The target is an HTH domain protein from Eremococcus coleocola.

Target sequence: MGMINRWYDILKLLVSHHQVSIKTFKKQLSLSNQTIQKTIIQLNRELQGIALIEEVEDKYQISIVDFDSFNKIMQGSLKKQTDFNSSS

Starting binder sequence: PSAKEKLIEFLKEIAKKNKKLREKLERIIKKLEKSKSNEITDEDNKEISEVAKKVSPEEGYTLLLLIWDIKEENQ

All structures and binding outcomes here are computed predictions, with no experiment behind them.

## Design 1: L65V

As a variant of the starting design, L65V is a stronger predicted binder. Leucine, in the binder's fourth helix, lies against target K12, V15 and S16; the shorter valine keeps only V15 and S16. Elsewhere, binder K53 gains a salt bridge to target D68, and binder Q75 exchanges packing against target L78 for a hydrogen bond to its backbone. The smaller side chain may let the binder settle more comfortably. This becomes the running best.

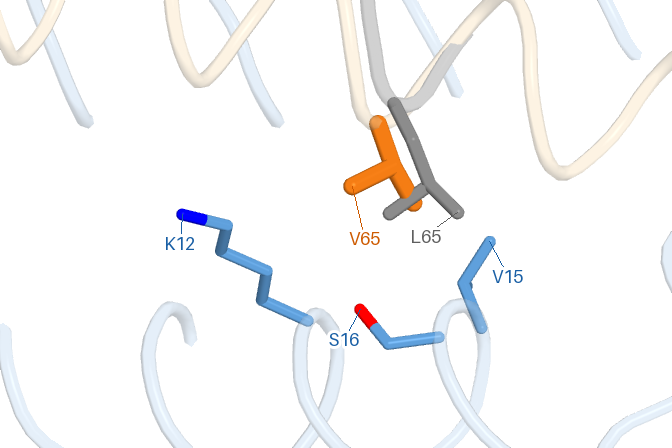
L65V beside target K12, V15 and S16, with the old side chain gray, the new one orange and target residues blue. Here and below, any dashes link polar atoms that lie close in one sampled model; only those that persist from model to model count as bonds in the text.

## Design 2: L64Q

The L64Q change severely hurts predicted binding. Leucine, also in the fourth helix, rests on target F67 and N71, whereas glutamine leaves the binder without a reliable placement. A polar amide is probably a poor cover for the phenylalanine ring.

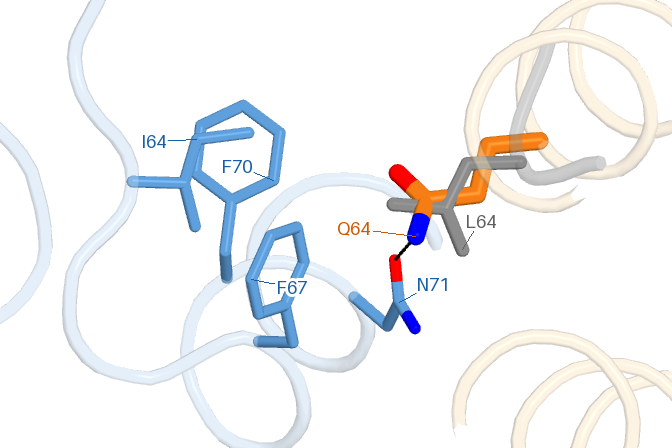
L64Q with target I64, F67, F70 and N71.

## Design 3: I67K

Here I67K is examined. Predicted binding is greatly diminished, and the model finds no dependable docking. Isoleucine only grazes target Q75, so its contacts do not explain the loss; it may instead support the binder's own fold.

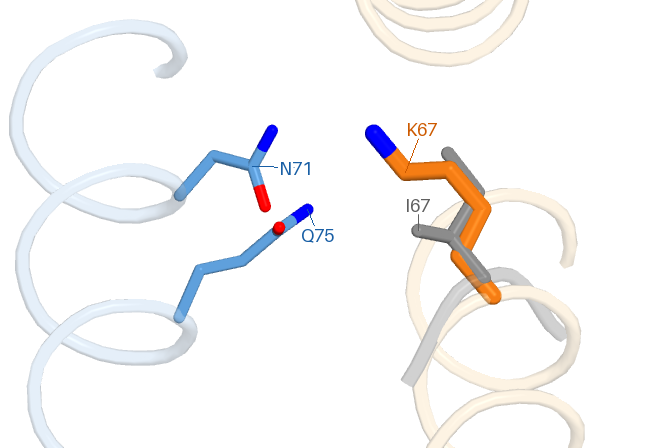
I67K laid onto the earlier design's pose, near target N71 and Q75.

## Design 4: K53Y

Under the K53Y variant, interaction with the target is predicted to be strongly disfavoured. Lysine, in the third helix, lies along target F67 and pairs with target D68. With tyrosine the arrangement of the complex becomes uncertain, perhaps because a rigid ring cannot fit where a slender, flexible chain does.

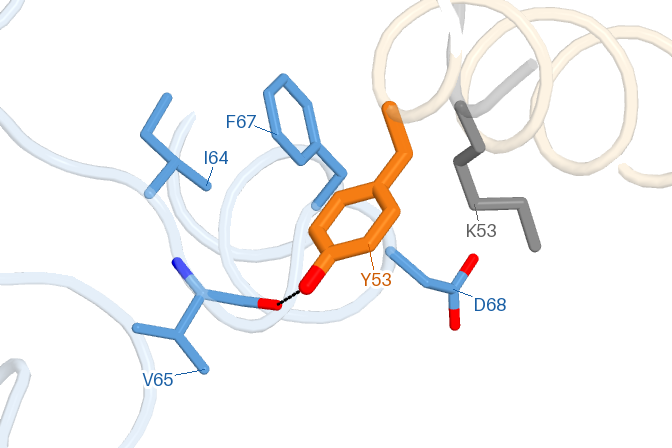
K53Y with target I64, V65, F67 and D68.

## Design 5: W68I

As a variant of the running best, W68I is expected to be a far weaker binder. Tryptophan, in the fourth helix, covers target V15, F70 and M74 and hydrogen-bonds to target N71. Isoleucine has neither the broad ring nor a hydrogen-bond donor, which probably explains why no convincing complex emerges.

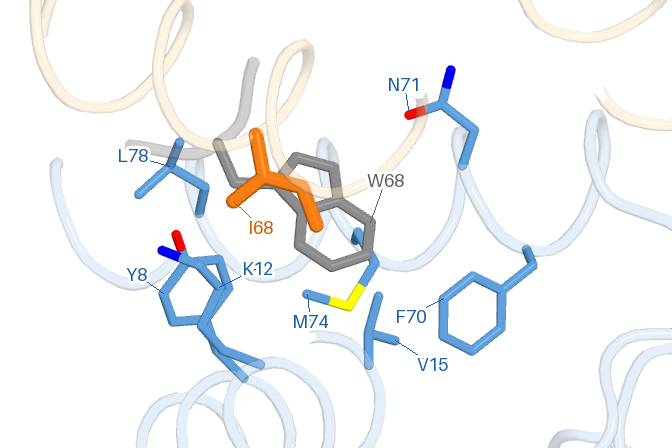
W68I among target V15, F70, N71 and M74.

## Design 6: E72Q

The E72Q change hurts modelled binding. Glutamate, late in the fourth helix, forms a salt bridge with target K12 and both touches and hydrogen-bonds to target Y8. Glutamine hydrogen-bonds to K12 and meets target L78, but loses Y8. Since the two side chains are similar in shape, the charge appears to matter.

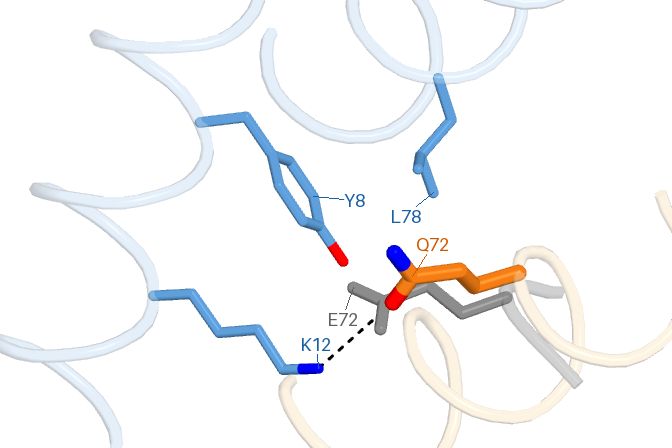
E72Q with target Y8, K12 and L78.

## Design 7: P57K

Here P57K is examined. Predicted binding is enhanced by it. Proline, at the start of the fourth helix, has no lasting contact with the target, and lysine merely brushes the strand residues I62 and S63 of the target. Such light contact does not clearly explain the gain. The running best is now L65V/P57K.

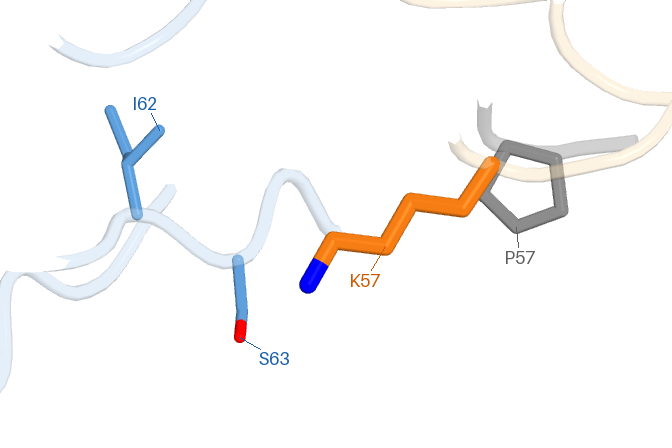
P57K near target I62 and S63.

## Design 8: E72I

Under the E72I variant, the modelled interaction is strongly disfavoured. Isoleucine sits against target Y8 and L78 but gives up the hydrogen bond to Y8 and the salt bridge to target K12. Binder W68, K71 and Q75 gain packing against target Q75, K79 and T82, respectively, without making up the loss. Isoleucine lacks even glutamine's polar link to K12, which may be why it costs more.

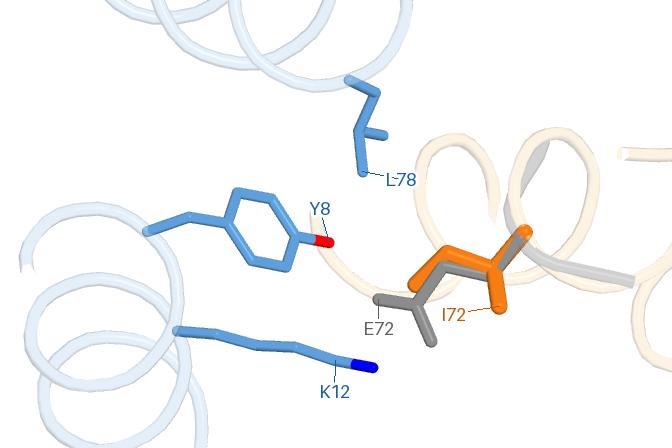
E72I with target Y8, K12 and L78.

## Design 9: L64Y

As a variant of the running best, L64Y is a much weaker predicted binder. Leucine's fit against target F67 and N71 gives way to an uncertain docking. Tyrosine could in principle stack with F67, but it is probably too bulky for this space.

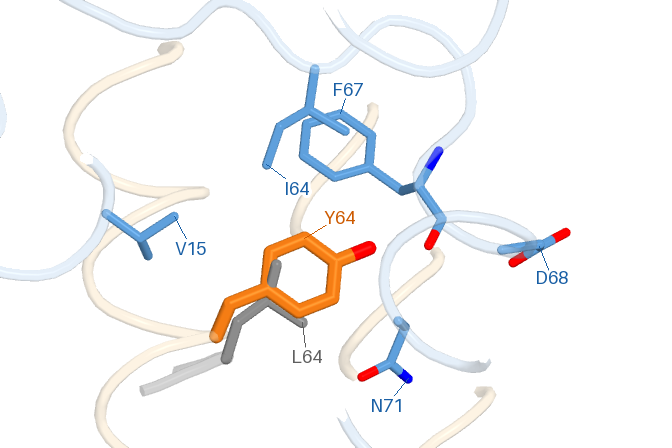
L64Y with target V15, I64, F67 and N71.

## Design 10: L64A

The L64A change badly hurts computed binding, and the binder again has no reliable position. Alanine's methyl group is presumably too short to replace leucine against target F67 and N71, leaving a gap.

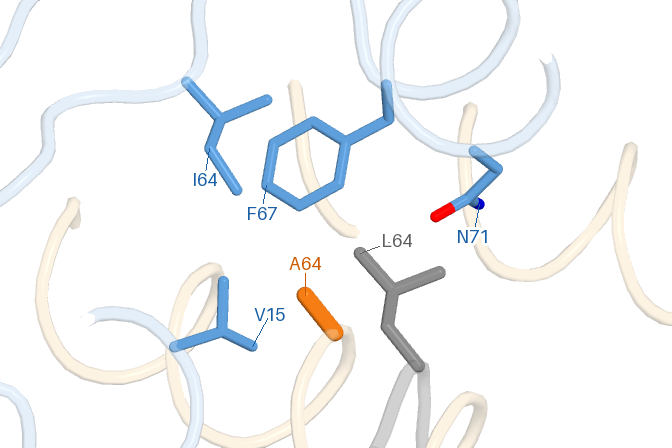
L64A with target V15, I64, F67 and N71.

## Design 11: D69K

Here D69K is examined. Predicted binding is diminished by it. Aspartate, in the fourth helix, forms a salt bridge with target K12, while lysine holds no contact with the target. Reversing the charge removes an attraction and may add repulsion.

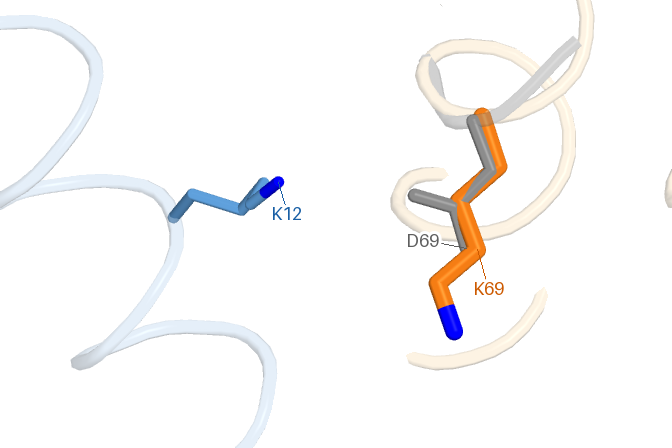
D69K near target K12.

## Design 12: L64V

Under the L64V variant, interaction is expected to be heavily disfavoured, with no trustworthy docking. Valine is nonpolar, but it is shorter than leucine and branches next to the backbone. Taken with glutamine, tyrosine and alanine, this suggests that the site by target F67 and N71 needs leucine's reach and shape as well as its hydrophobicity.

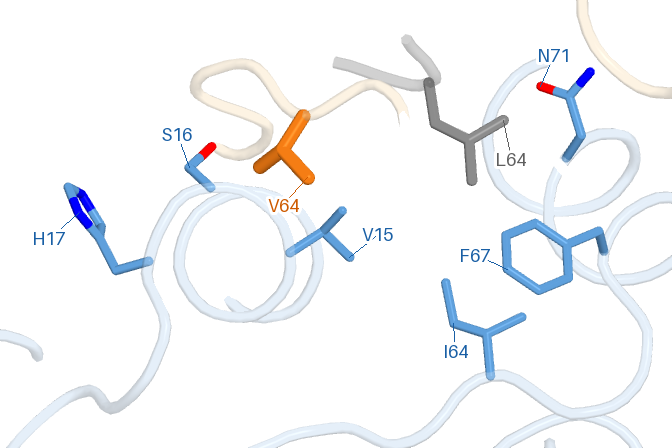
L64V laid onto the earlier design's pose, near target V15, I64, F67 and N71.

## Design 13: N45F

As a variant of the running best, N45F is a stronger predicted binder. Asparagine, in the third helix, hydrogen-bonds to target N71; phenylalanine instead spreads across target N71 and Q75, while binder S49 takes up a hydrogen bond to N71. The ring may help by covering more surface while the amide still has a partner.

The interface also shifts elsewhere. Binder Q75 reaches target T82, and binder E50 approaches the similarly charged target D68. Binder Y61, L64 and K71 lose packing against target F67, N71 and L78, respectively. The running best becomes L65V/P57K/N45F.

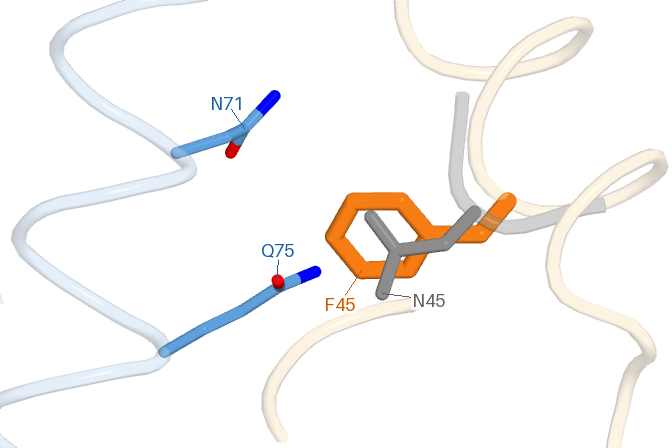
N45F against target N71 and Q75.

## Design 14: K53E

The K53E change is roughly neutral for predicted binding. Glutamate still lies along target F67 but faces target D68 with a like charge instead of a salt bridge. Binder K46 now pairs with D68 and binder E50 is no longer close to it, which may compensate. Set beside K53Y, this suggests that a flexible chain matters more here than its charge. K53 is retained.

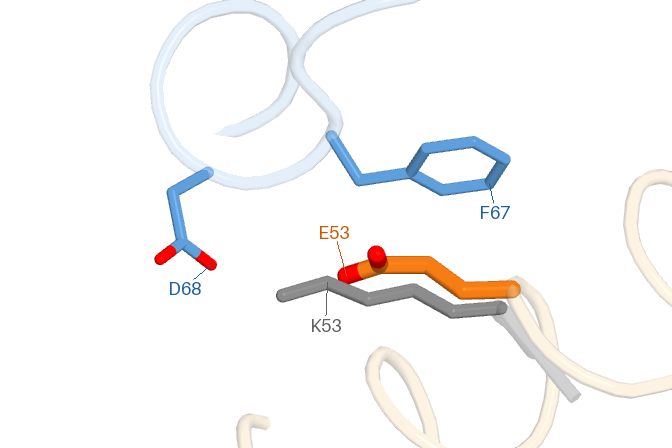
K53E with target F67 and D68.

## Design 15: S49A

Here S49A is examined. Modelled binding is sharply diminished. Serine, in the third helix, hydrogen-bonds to target N71, whereas alanine only skims target F67 and N71. The hydroxyl is the sole difference, and it may be especially valuable now that binder F45 cannot make that bond.

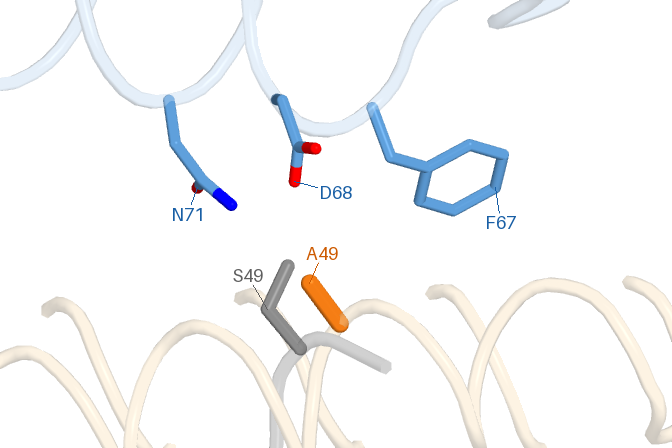
S49A with target F67, D68 and N71.

## Design 16: Y61F

Under the Y61F variant, the predicted interaction is strongly disfavoured. Tyrosine, in the fourth helix, nestles against target V15 and I64 and hydrogen-bonds to the backbone of target I62 and I64. Phenylalanine keeps the ring yet yields no well-defined complex, suggesting that the hydroxyl anchors the binder to the target's strand.

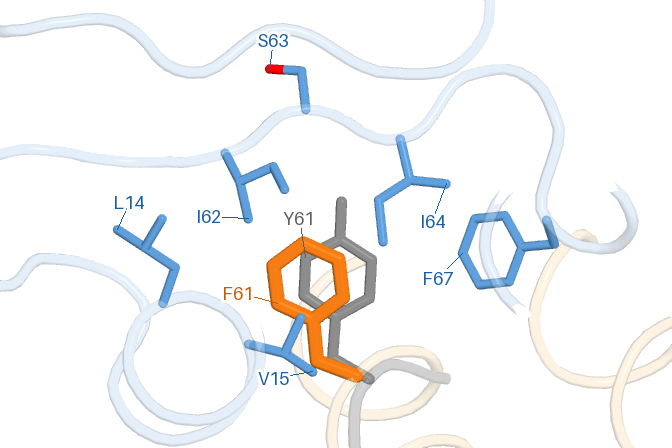
Y61F with target V15, I62, S63 and I64.

## Design 17: K30D

As a variant of the running best, K30D is predicted to bind about equally well. Neither side chain at this second-helix position engages the target, which probably explains why charge reversal is tolerated. The substitution is not kept.

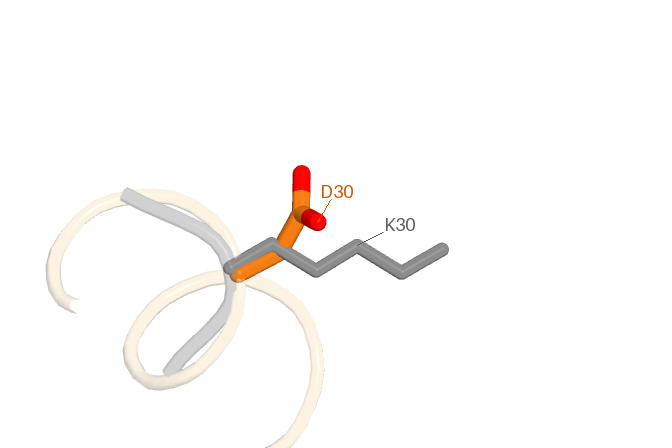
K30D, with no target residue close enough to be drawn.

## Design 18: E50K

The E50K change is about neutral for computed binding. Glutamate, in the third helix, sits near the negative target D68. Lysine removes that pairing of like charges but forms no lasting contact, so the repulsion seems to cost little. E50 stays.

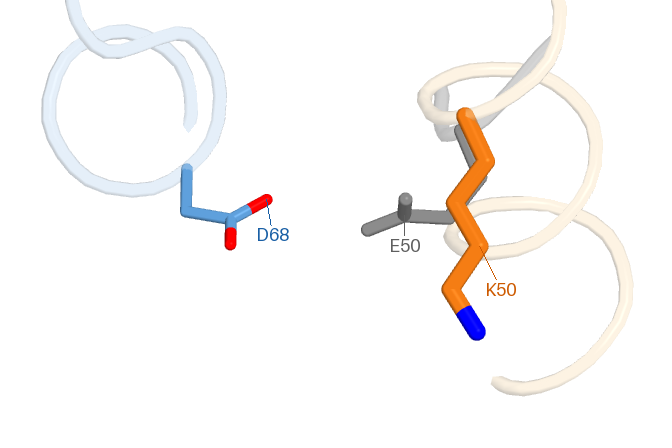
E50K near target D68.

## Design 19: K71R

Here K71R is examined. Predicted binding is essentially unaffected. Lysine and arginine both carry a positive charge and only lightly meet target L78 from the end of the fourth helix, so the exchange alters little. K71 stays.

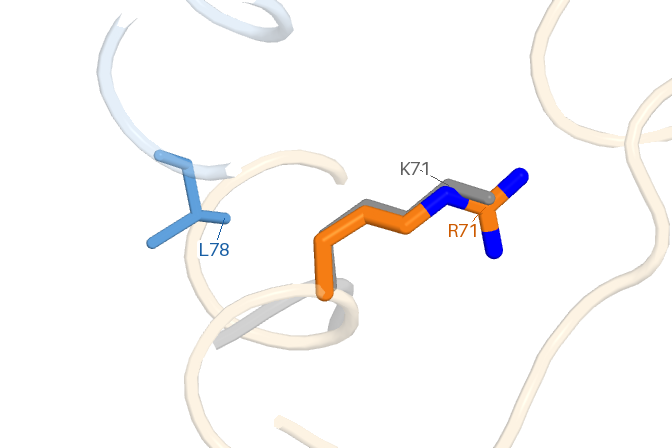
K71R near target L78.

## The final design

The best design overall carries N45F/P57K/L65V. It has a confidently modelled interface and is predicted to bind far better than the starting design.

Final binder sequence: PSAKEKLIEFLKEIAKKNKKLREKLERIIKKLEKSKSNEITDEDFKEISEVAKKVSKEEGYTLLVLIWDIKEENQ

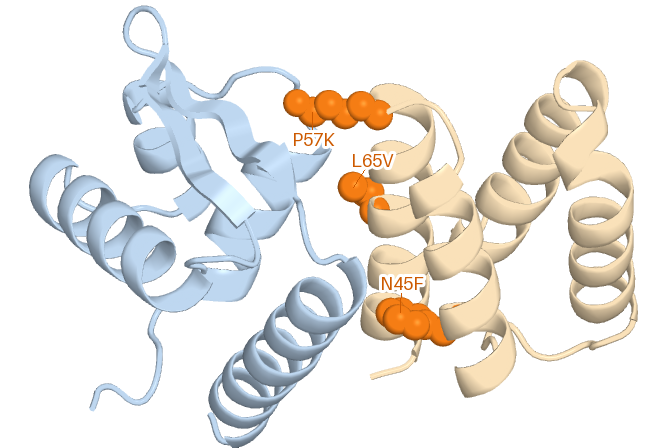
The final complex, with the target pale blue, the binder pale orange and the side chains that differ from the start as orange spheres.

## What the target wants

The predictions favour a binder whose third and fourth helices combine closely fitted nonpolar groups with well-placed hydrogen bonds. Binder W68 covers target V15, F70 and M74 while bonding to N71. Binder Y61 needs its hydroxyl for the target backbone at I62 and I64. Binder position 64 accepts only leucine against target F67 among the residues tried, and position 65 prefers the smaller valine beside target V15 and S16.

Around target N71, the favoured pairing is an aromatic ring at binder position 45 and a serine hydroxyl at 49. Target K12 calls for acidic partners at binder positions 69 and 72, the latter also bonding to target Y8. Binder position 53 tolerates a flexible chain of either charge, and lysine is preferred to proline at 57 for reasons that remain unclear. Binder positions 30, 50 and 71 are indifferent to the substitutions tried.

The predictions argue against removing the anchoring hydroxyls, shrinking binder W68, reshaping binder L64 or taking negative charge away from target K12. They also disfavour a bulky ring at binder position 53 and lysine in place of binder I67, even though that isoleucine hardly meets the target.